Substitutions in a nanobody against a putative pre-16S rRNA nuclease

Target, the putative pre-16S rRNA nuclease of an Acidimicrobiaceae bacterium: MRTVALDMGDKRIGIAVSDSNGLLAVPSRVFKRGSDRLGDLRKLASELAEYDAMTVVVGLPLSLSGEIGPKAMMVLEEIELLRAELPNLAVVTHDERMSTISASRALFDAGRSSRSLRQVVDASSAAIILQSWLDANRN

Starting nanobody (VHH), numbered sequentially along the chain: QVQLVESGGGLVQAGGSLRLSCAASGFSLSNSFVAWYRQAPGKEREWVAAIYPIGGLIKYADSVKGRFTISRDNAKNTVYLQMNSLKPEDTAVYYCYVFNEDKYWGQGTQVTVSA

Here is the predicted structure of the unmutated complex.
Amino acid sequence: MRTVALDMGDKRIGIAVSDSNGLLAVPSRVFKRGSDRLGDLRKLASELAEYDAMTVVVGLPLSLSGEIGPKAMMVLEEIELLRAELPNLAVVTHDERMSTISASRALFDAGRSSRSLRQVVDASSAAIILQSWLDANRN
Amino acid sequence: QVQLVESGGGLVQAGGSLRLSCAASGFSLSNSFVAWYRQAPGKEREWVAAIYPIGGLIKYADSVKGRFTISRDNAKNTVYLQMNSLKPEDTAVYYCYVFNEDKYWGQGTQVTVSA
Repeated sequence: MRTVALDMGDKRIGIAVSDSNGLLAVPSRVFKRGSDRLGDLRKLASELAEYDAMTVVVGLPLSLSGEIGPKAMMVLEEIELLRAELPNLAVVTHDERMSTISASRALFDAGRSSRSLRQVVDASSAAIILQSWLDANRN
Repeated sequence: QVQLVESGGGLVQAGGSLRLSCAASGFSLSNSFVAWYRQAPGKEREWVAAIYPIGGLIKYADSVKGRFTISRDNAKNTVYLQMNSLKPEDTAVYYCYVFNEDKYWGQGTQVTVSA
């Protein structure tokens, strides 16, 4: 059983996938956004179908107090569009405050400067989200 | 041009230690996701240890926790797997897997643990 996770960034969407018996989250690739939001999400949905997954976990960037701000609202809108394109997949959210993603991003931002590094960061951020979800759902 | 070279495998008696190395050229391992996998004869390849580029997160398979340590040496652009208290069931070909822009596998290094 495979689980895929998304880090829905402004310019790029990081993609990670579960490995082995759902114990390790592995970074997979980055989807680059263009100027056509709906077209991008349709292409993303097509790429997600290639993973043969039953579940897609989307990071939800709530405020520290748990409120839905503009970024979280945009992610929720895009989740609904993905659900329409992927009716056979369970698309669920995972609260990013339940992971080390914020601390990890802060440490990483301090040192990064390259395009290849940004791609690795985005896919690895999706893997951090996925790992947190896997750990929470496997006890 | 990207190259991964694993080394450090060999024959060791149970209870012994080995240190595997995965050296990269053509990119920085400090900015990469690196994992060790192993495959024993007649079995599927399985994950052993992983080190993430962000936050320095490290994960181990339950079967090796407390015995194996993954580490990174940025000066040598190398990731290590220190394997202590080796058991016969650790016998396998060990592979280095790297994600950086693309996915890369090493050719493998044999580890054999005799009773």

All structures and binding effects described here were predicted by computation, not measured in a laboratory.

1. A change was made in the binder's CDR2: p.Ile54Leu. The predicted outcome for binding was an improvement. Ile54 had packed against target Ser104, Phe108, Val121, Ser124, Ser125 and Ile128. Leucine kept only the first three, but its backbone hydrogen-bonded to Ser104, and binder Tyr52 gained a hydrogen bond to target Gln131. Moving the side-chain branch may have let the loop settle better. This mutant became the reference.

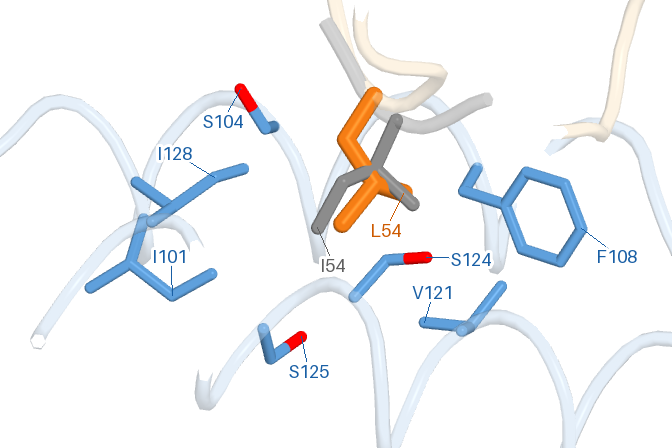
The p.Ile54Leu site with target Ser104, Phe108, Val121 and Ile128, showing the old side chain in gray, the new one in orange and target residues in blue. Throughout, dashed lines are the polar contacts of just the one model drawn; the text counts only contacts that most of the models share.

2. The p.Tyr52Arg mutant was predicted to bind far less strongly than the reference. This CDR2 tyrosine had packed on target Ala127 and Ile128 and hydrogen-bonded to Gln131 and the Ala25 backbone. With arginine, no reliable complex emerged. A flexible, charged chain was probably a poor replacement for a ring lying against nonpolar helix residues.

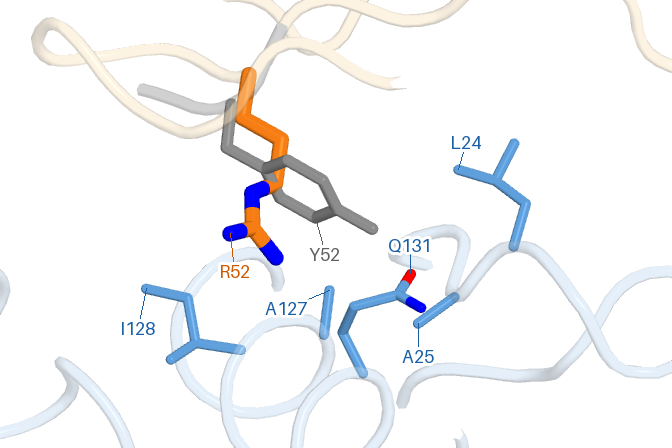
Close-up of p.Tyr52Arg with target Ala25, Ala127, Ile128 and Gln131.

3. The binder with p.Asn31Tyr, in CDR1, was expected to bind about as avidly as the reference. Tyrosine rested on target Leu117, as asparagine had, so the larger ring found no new partner. Binder Leu54 lost its hydrogen bond to target Ser104 and its packing on Val121, at no evident net cost. The reference was kept.

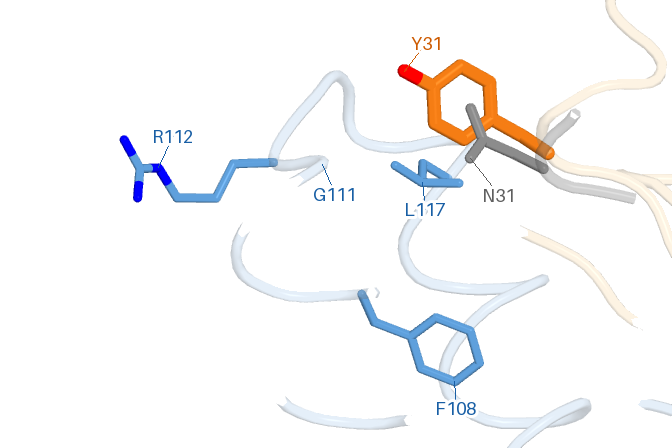
Close-up of p.Asn31Tyr with target Phe108, Arg112 and Leu117.

4. The same position received p.Asn31Gly, and the predicted outcome was a decline. Where asparagine had packed on target Leu117, glycine only grazed Leu117 and Val120. Since asparagine and tyrosine had performed alike, having a side chain to reach Leu117 seemed to matter more than its type. Glycine may also have loosened the loop.

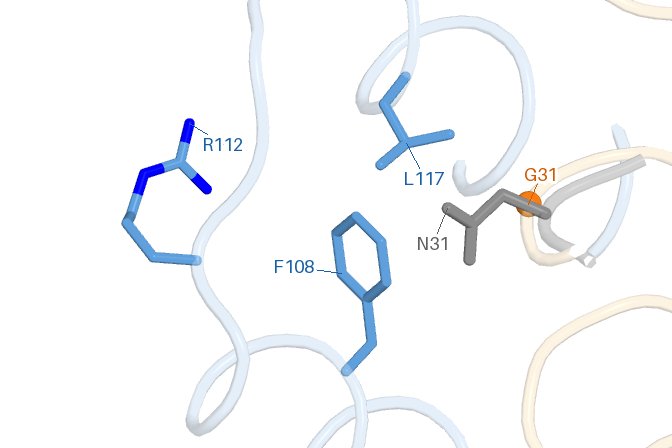
Close-up of p.Asn31Gly with target Phe108, Arg112 and Leu117.

5. The p.Phe99Leu mutant, altered in CDR3, bound much less strongly in the prediction. Phe99 had spanned Pro27 and Ser28 on a target strand and Ala123 on a helix. The leucine mutant could not be placed on the target with confidence. Leucine preserved the nonpolar character, so its shape may have been at fault.

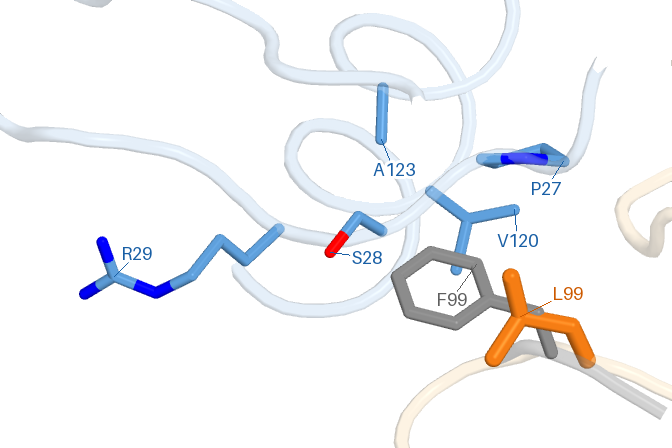
Close-up of p.Phe99Leu with target Pro27, Ser28 and Ala123.

6. The binder with p.Phe33Thr was expected to bind far less avidly than the reference. The CDR1 phenylalanine had covered target Val26 and Pro27, and with threonine the binding mode became uncertain. A short, partly polar side chain probably could not cover this hydrophobic stretch of strand.

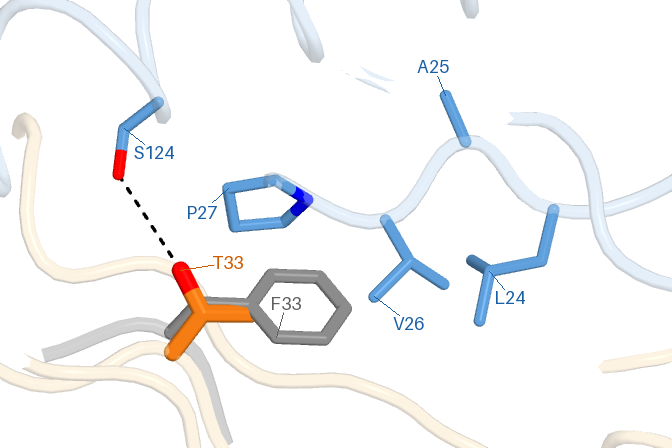
Close-up of p.Phe33Thr with target Val26 and Pro27.

7. The next substitution was p.Phe99Thr, and the predicted outcome was essentially no change. Threonine kept the contact with target Pro27 but gave up Ser28 and Ala123. Binder Phe33 gained packing on target Leu24, while binder Tyr97 lost its contact with Val26. A ring was thus not indispensable at position 99, although the contacts did not explain why threonine was tolerated when leucine was not. The reference was unchanged.

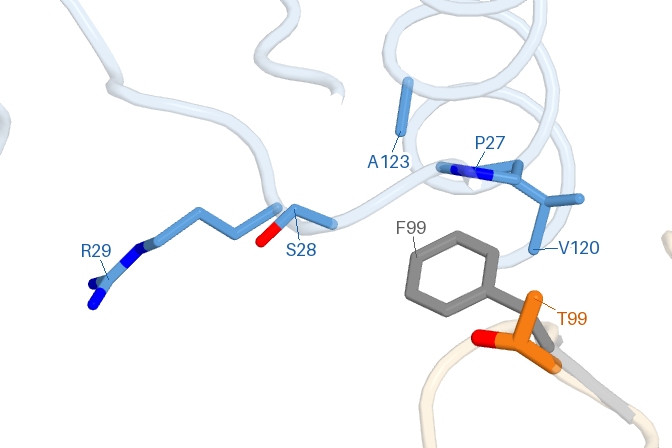
Close-up of p.Phe99Thr with target Pro27, Ser28 and Ala123.

8. The p.Tyr52Ala mutant was predicted to bind much more weakly. Alanine removed the ring that had lain on target Ala127 and Ile128, along with the hydroxyl available to Ala25 and Gln131, and no dependable complex was obtained. Together with the arginine result, this suggested that position 52 was an anchor needing a well-fitted, bulky side chain.

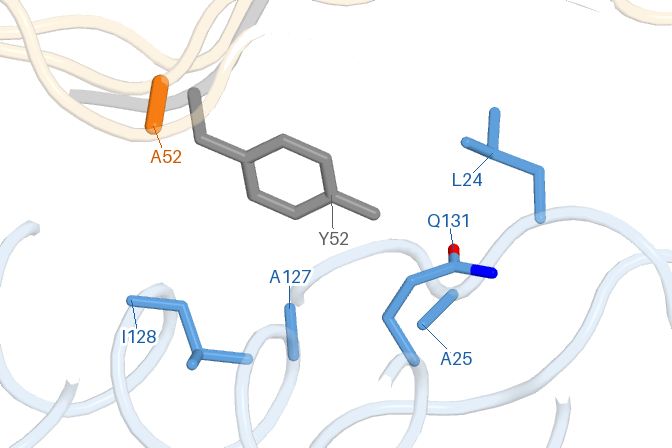
Close-up of p.Tyr52Ala with target Ala25, Ala127, Ile128 and Gln131.

9. The binder with p.Glu101Ile, in CDR3, was expected to bind about as well as the reference. Glutamate had packed on target Ser116, whereas isoleucine merely brushed Ser116, Gln119 and Val120. Binder Lys103 gained a hydrogen bond to the backbone of target Ser28, perhaps offsetting the loss. The added hydrophobicity brought no apparent benefit and was not carried forward.

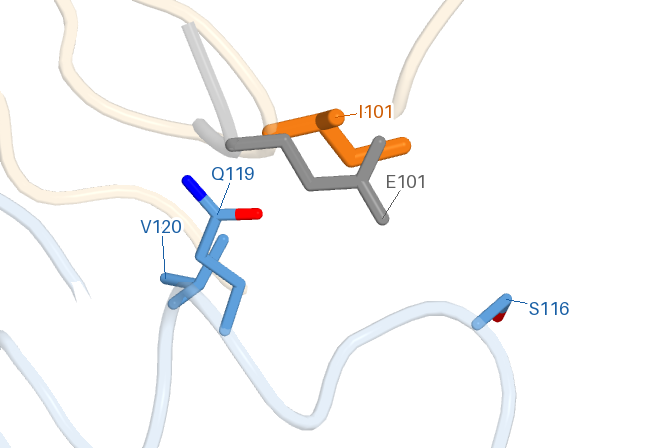
Close-up of p.Glu101Ile with target Ser116, Gln119 and Val120.

10. A change was made in CDR2: p.Pro53Thr. The predicted outcome was a decline. Proline had packed on target Ser124; threonine hydrogen-bonded to it and touched Phe108, and binder Phe99 reached target Arg29. However, the backbone hydrogen bond from binder Leu54 to target Ser104 disappeared. That bond had also been lost in the neutral p.Asn31Tyr mutant, so the loss of proline's hold on the loop shape was a likelier cause.

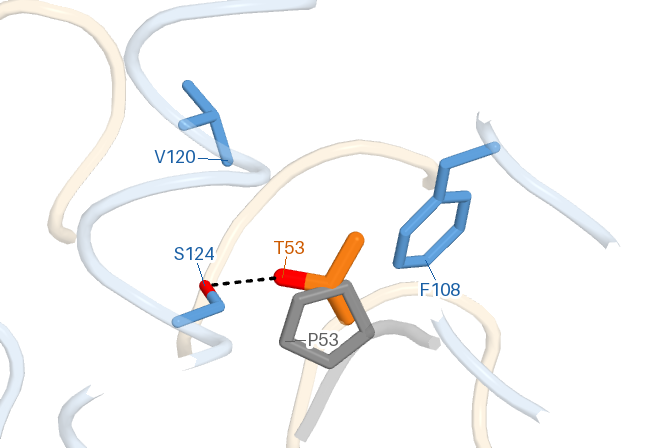
Close-up of p.Pro53Thr with target Phe108, Val120 and Ser124.

11. The p.Pro53Arg mutant bound far less strongly in the prediction. Compact proline had sat against target Ser124, and arginine left no credible bound arrangement. Like threonine, it freed the backbone, but it probably also forced bulk and charge into a space too tight for them.

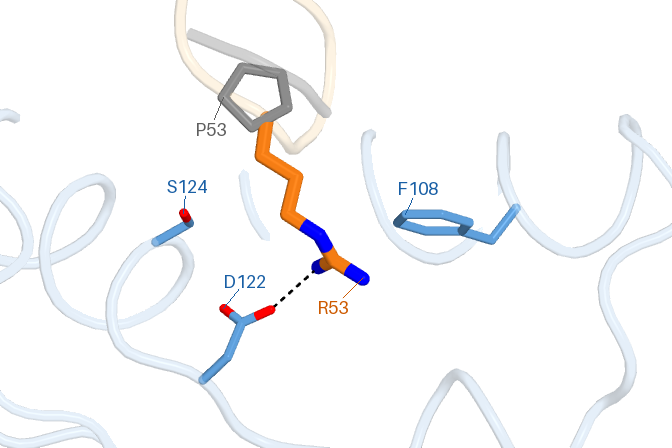
Close-up of p.Pro53Arg with target Phe108, Asp122 and Ser124.

12. The binder with p.Phe33Ala + p.Ala50Phe was expected to bind far less avidly than the reference. The pair removed the CDR1 ring from target Val26 and Pro27 and added one in CDR2, where alanine had touched target Leu24. The complex could not be modelled reliably. Loss of Phe33 may have sufficed, given the threonine result, but crowding by Phe50 could not be excluded.

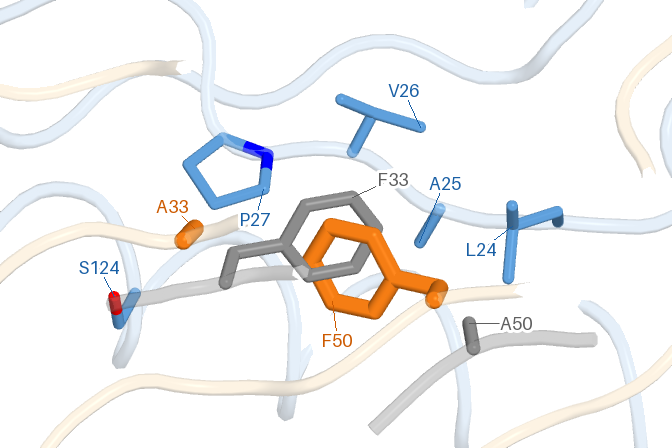
Close-up of p.Phe33Ala + p.Ala50Phe with target Leu24, Val26 and Pro27.

13. Position 99 received p.Phe99Tyr, and the predicted outcome was an improvement. Tyrosine packed on the same target residues as phenylalanine: Pro27, Ser28 and Ala123. Its hydroxyl formed no identified hydrogen bond, so the contacts left the gain unexplained. This mutant, which also carried Leu54, became the reference.

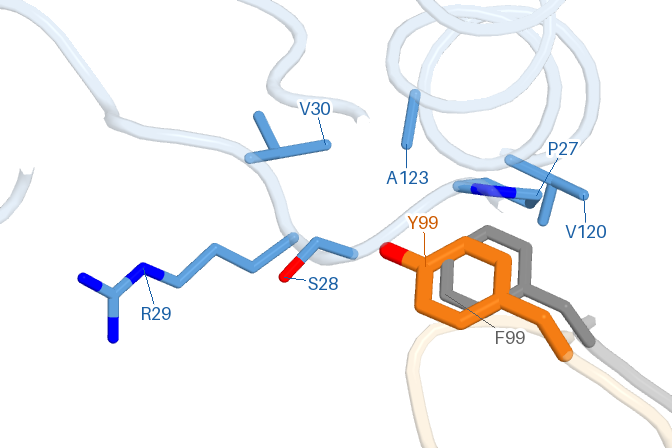
Close-up of p.Phe99Tyr with target Pro27, Ser28, Val120 and Ala123.

14. The p.Leu57Pro mutant, altered in CDR2, was predicted to bind more strongly. Leucine had lain against the polar target residue Gln131, whereas proline packed on Ile128, one helical turn away. The nonpolar pairing may have been a better match, and proline may have steadied the loop. Pro57 joined Leu54 and Tyr99 in the reference.

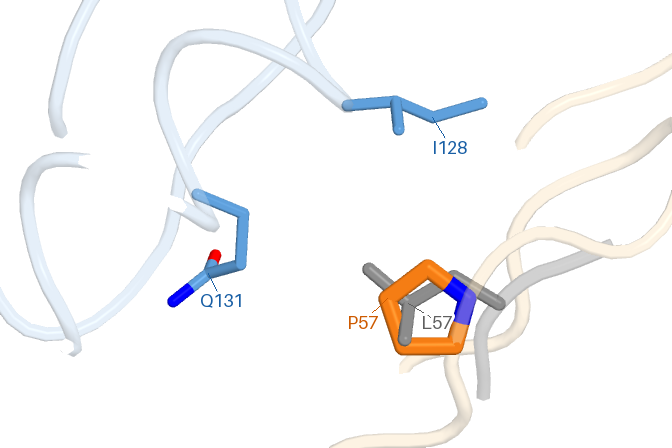
Close-up of p.Leu57Pro with target Ile128 and Gln131.

15. The binder with p.Tyr52Thr + p.Tyr97Trp was expected to bind much less avidly than the reference. Thr52 made no lasting contact, giving up tyrosine's interactions with target Ala25, Ala127, Ile128 and Gln131. In CDR3, Trp97 packed on target Val26, which Tyr97 had only skimmed, and binder Tyr99 reached Val120. The earlier results at position 52 pointed to the missing ring as the cause, though tryptophan was never tested alone.

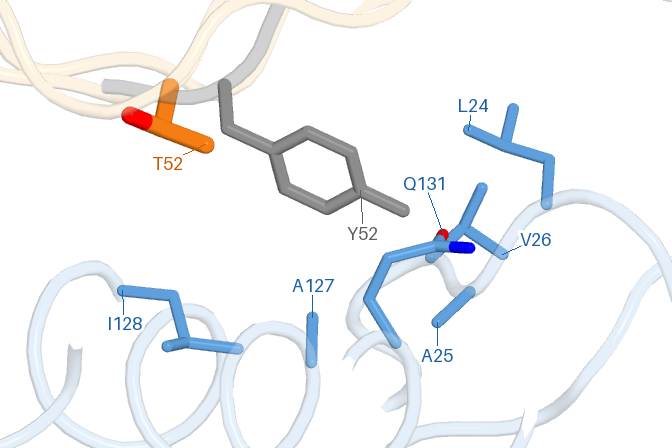
Close-up of p.Tyr52Thr with target Ala25, Ala127, Ile128 and Gln131.

16. A further change was made in CDR2: p.Leu54Gln. The predicted outcome was a decline. Leucine had packed on target Val121, while glutamine made only glancing contact with Leu107 and Phe108. Binder Tyr52 lost its hydrogen bond to target Gln131, although binder Tyr37 and Tyr99 gained packing on Asp19 and Val120, respectively. The polar amide was probably ill suited to the hydrophobic surface around Val121.

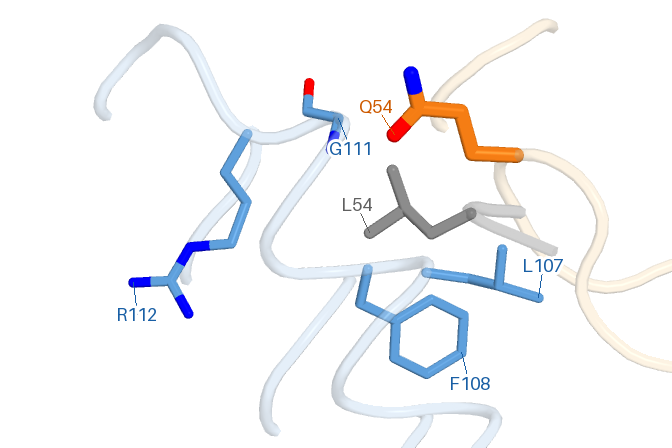
Close-up of p.Leu54Gln with target Leu107 and Phe108, with the previous binder superimposed on the new pose.

17. The p.Tyr52Ala + p.Pro57Ala mutant was predicted to bind far less strongly. Both original side chains had rested on target Ile128, and tyrosine had also engaged Ala25, Ala127 and Gln131. With two alanines, no trustworthy placement was found. Because p.Tyr52Ala alone had done the same to an earlier reference, the result said little about position 57.

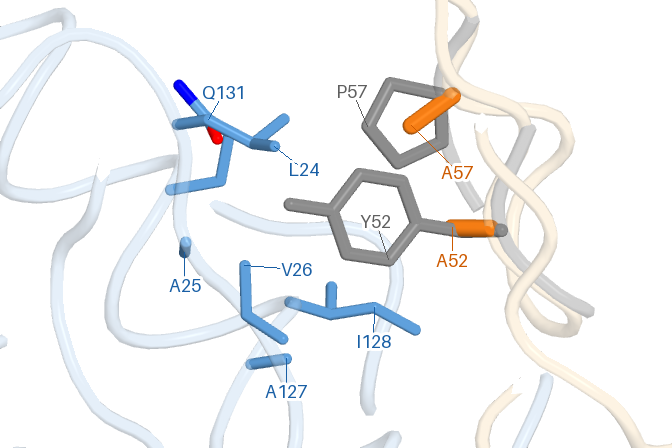
Close-up of p.Tyr52Ala + p.Pro57Ala with target Ala25, Ala127, Ile128 and Gln131, with the mutant superimposed on the earlier design's pose.

18. The binder with p.Ser32Arg + p.Tyr52Phe was expected to bind more avidly than the reference. In CDR1, serine had made no stable contact, whereas arginine packed on target Val120, presumably through its aliphatic stem. Phe52 lost tyrosine's two hydrogen bonds but packed on target Leu24, Ala25, Ala127, Ile128 and Gln131, suggesting that the ring mattered more than the hydroxyl. Binder Ala50 gained packing on target Leu24. In the framework, Trp47 packed on target Asp19 and took over the hydrogen bond to it from Tyr37. Neither substitution was tested alone, so the gain could not be assigned, and both were kept.

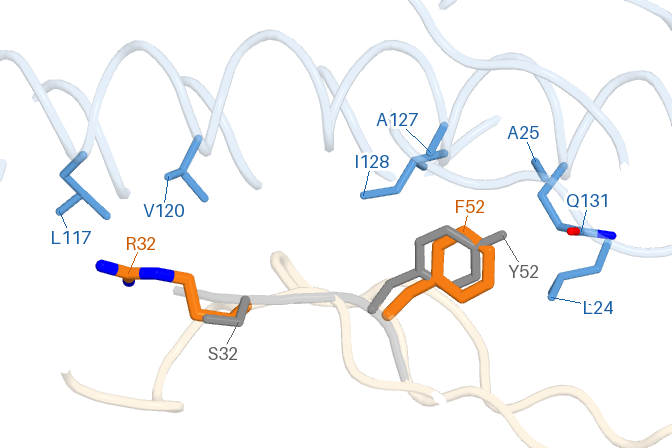
Close-up of p.Ser32Arg + p.Tyr52Phe with target Leu24, Ala25, Val120, Ala127, Ile128 and Gln131.

The best design overall carried p.Ser32Arg + p.Tyr52Phe + p.Ile54Leu + p.Leu57Pro + p.Phe99Tyr. Its interface was modelled with confidence, and it was predicted to bind far better than the starting nanobody.

Final sequence: QVQLVESGGGLVQAGGSLRLSCAASGFSLSNRFVAWYRQAPGKEREWVAAIFPLGGPIKYADSVKGRFTISRDNAKNTVYLQMNSLKPEDTAVYYCYVYNEDKYWGQGTQVTVSA

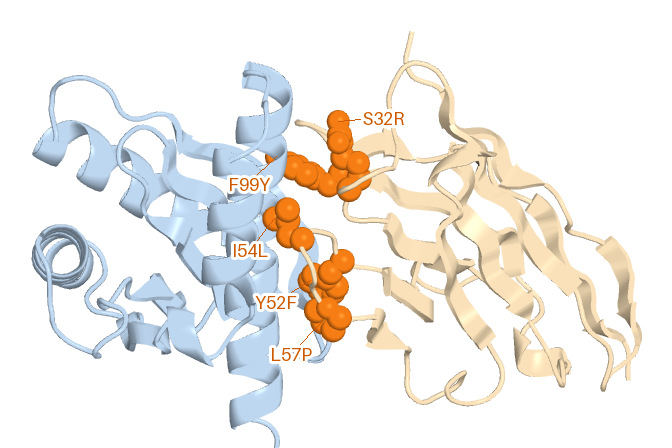
The whole final complex, with the target in pale blue, the binder in pale orange and side chains that differ from the start as orange spheres.

For this target, the predictions favored a binder that covered both the Leu24–Ser28 strand and the helical surface from Val120 to Gln131, largely with nonpolar side chains. Aromatic rings at binder positions 33 and 52 appeared to anchor the interface, the first on target Val26 and Pro27 and the second between strand and helix. Position 99 did best with tyrosine, though threonine matched phenylalanine. In CDR2, the predictions preferred proline at 53 and 57 and leucine at 54, next to target Val121. Arginine at 32 was favored in combination with Phe52. The final model also placed binder Trp47 against target Asp19 and held a salt bridge from binder Lys59 to target Asp135, but neither position was varied.

The predictions argued against small residues at binder positions 33 and 52, arginine at 52 or 53, threonine at 53, glutamine at 54, leucine at 99 and glycine at 31. Tyrosine at 31 and isoleucine at 101 offered no predicted gain. Overall, they favored keeping the anchoring rings and refining the fit around them with substitutions of well-matched shape.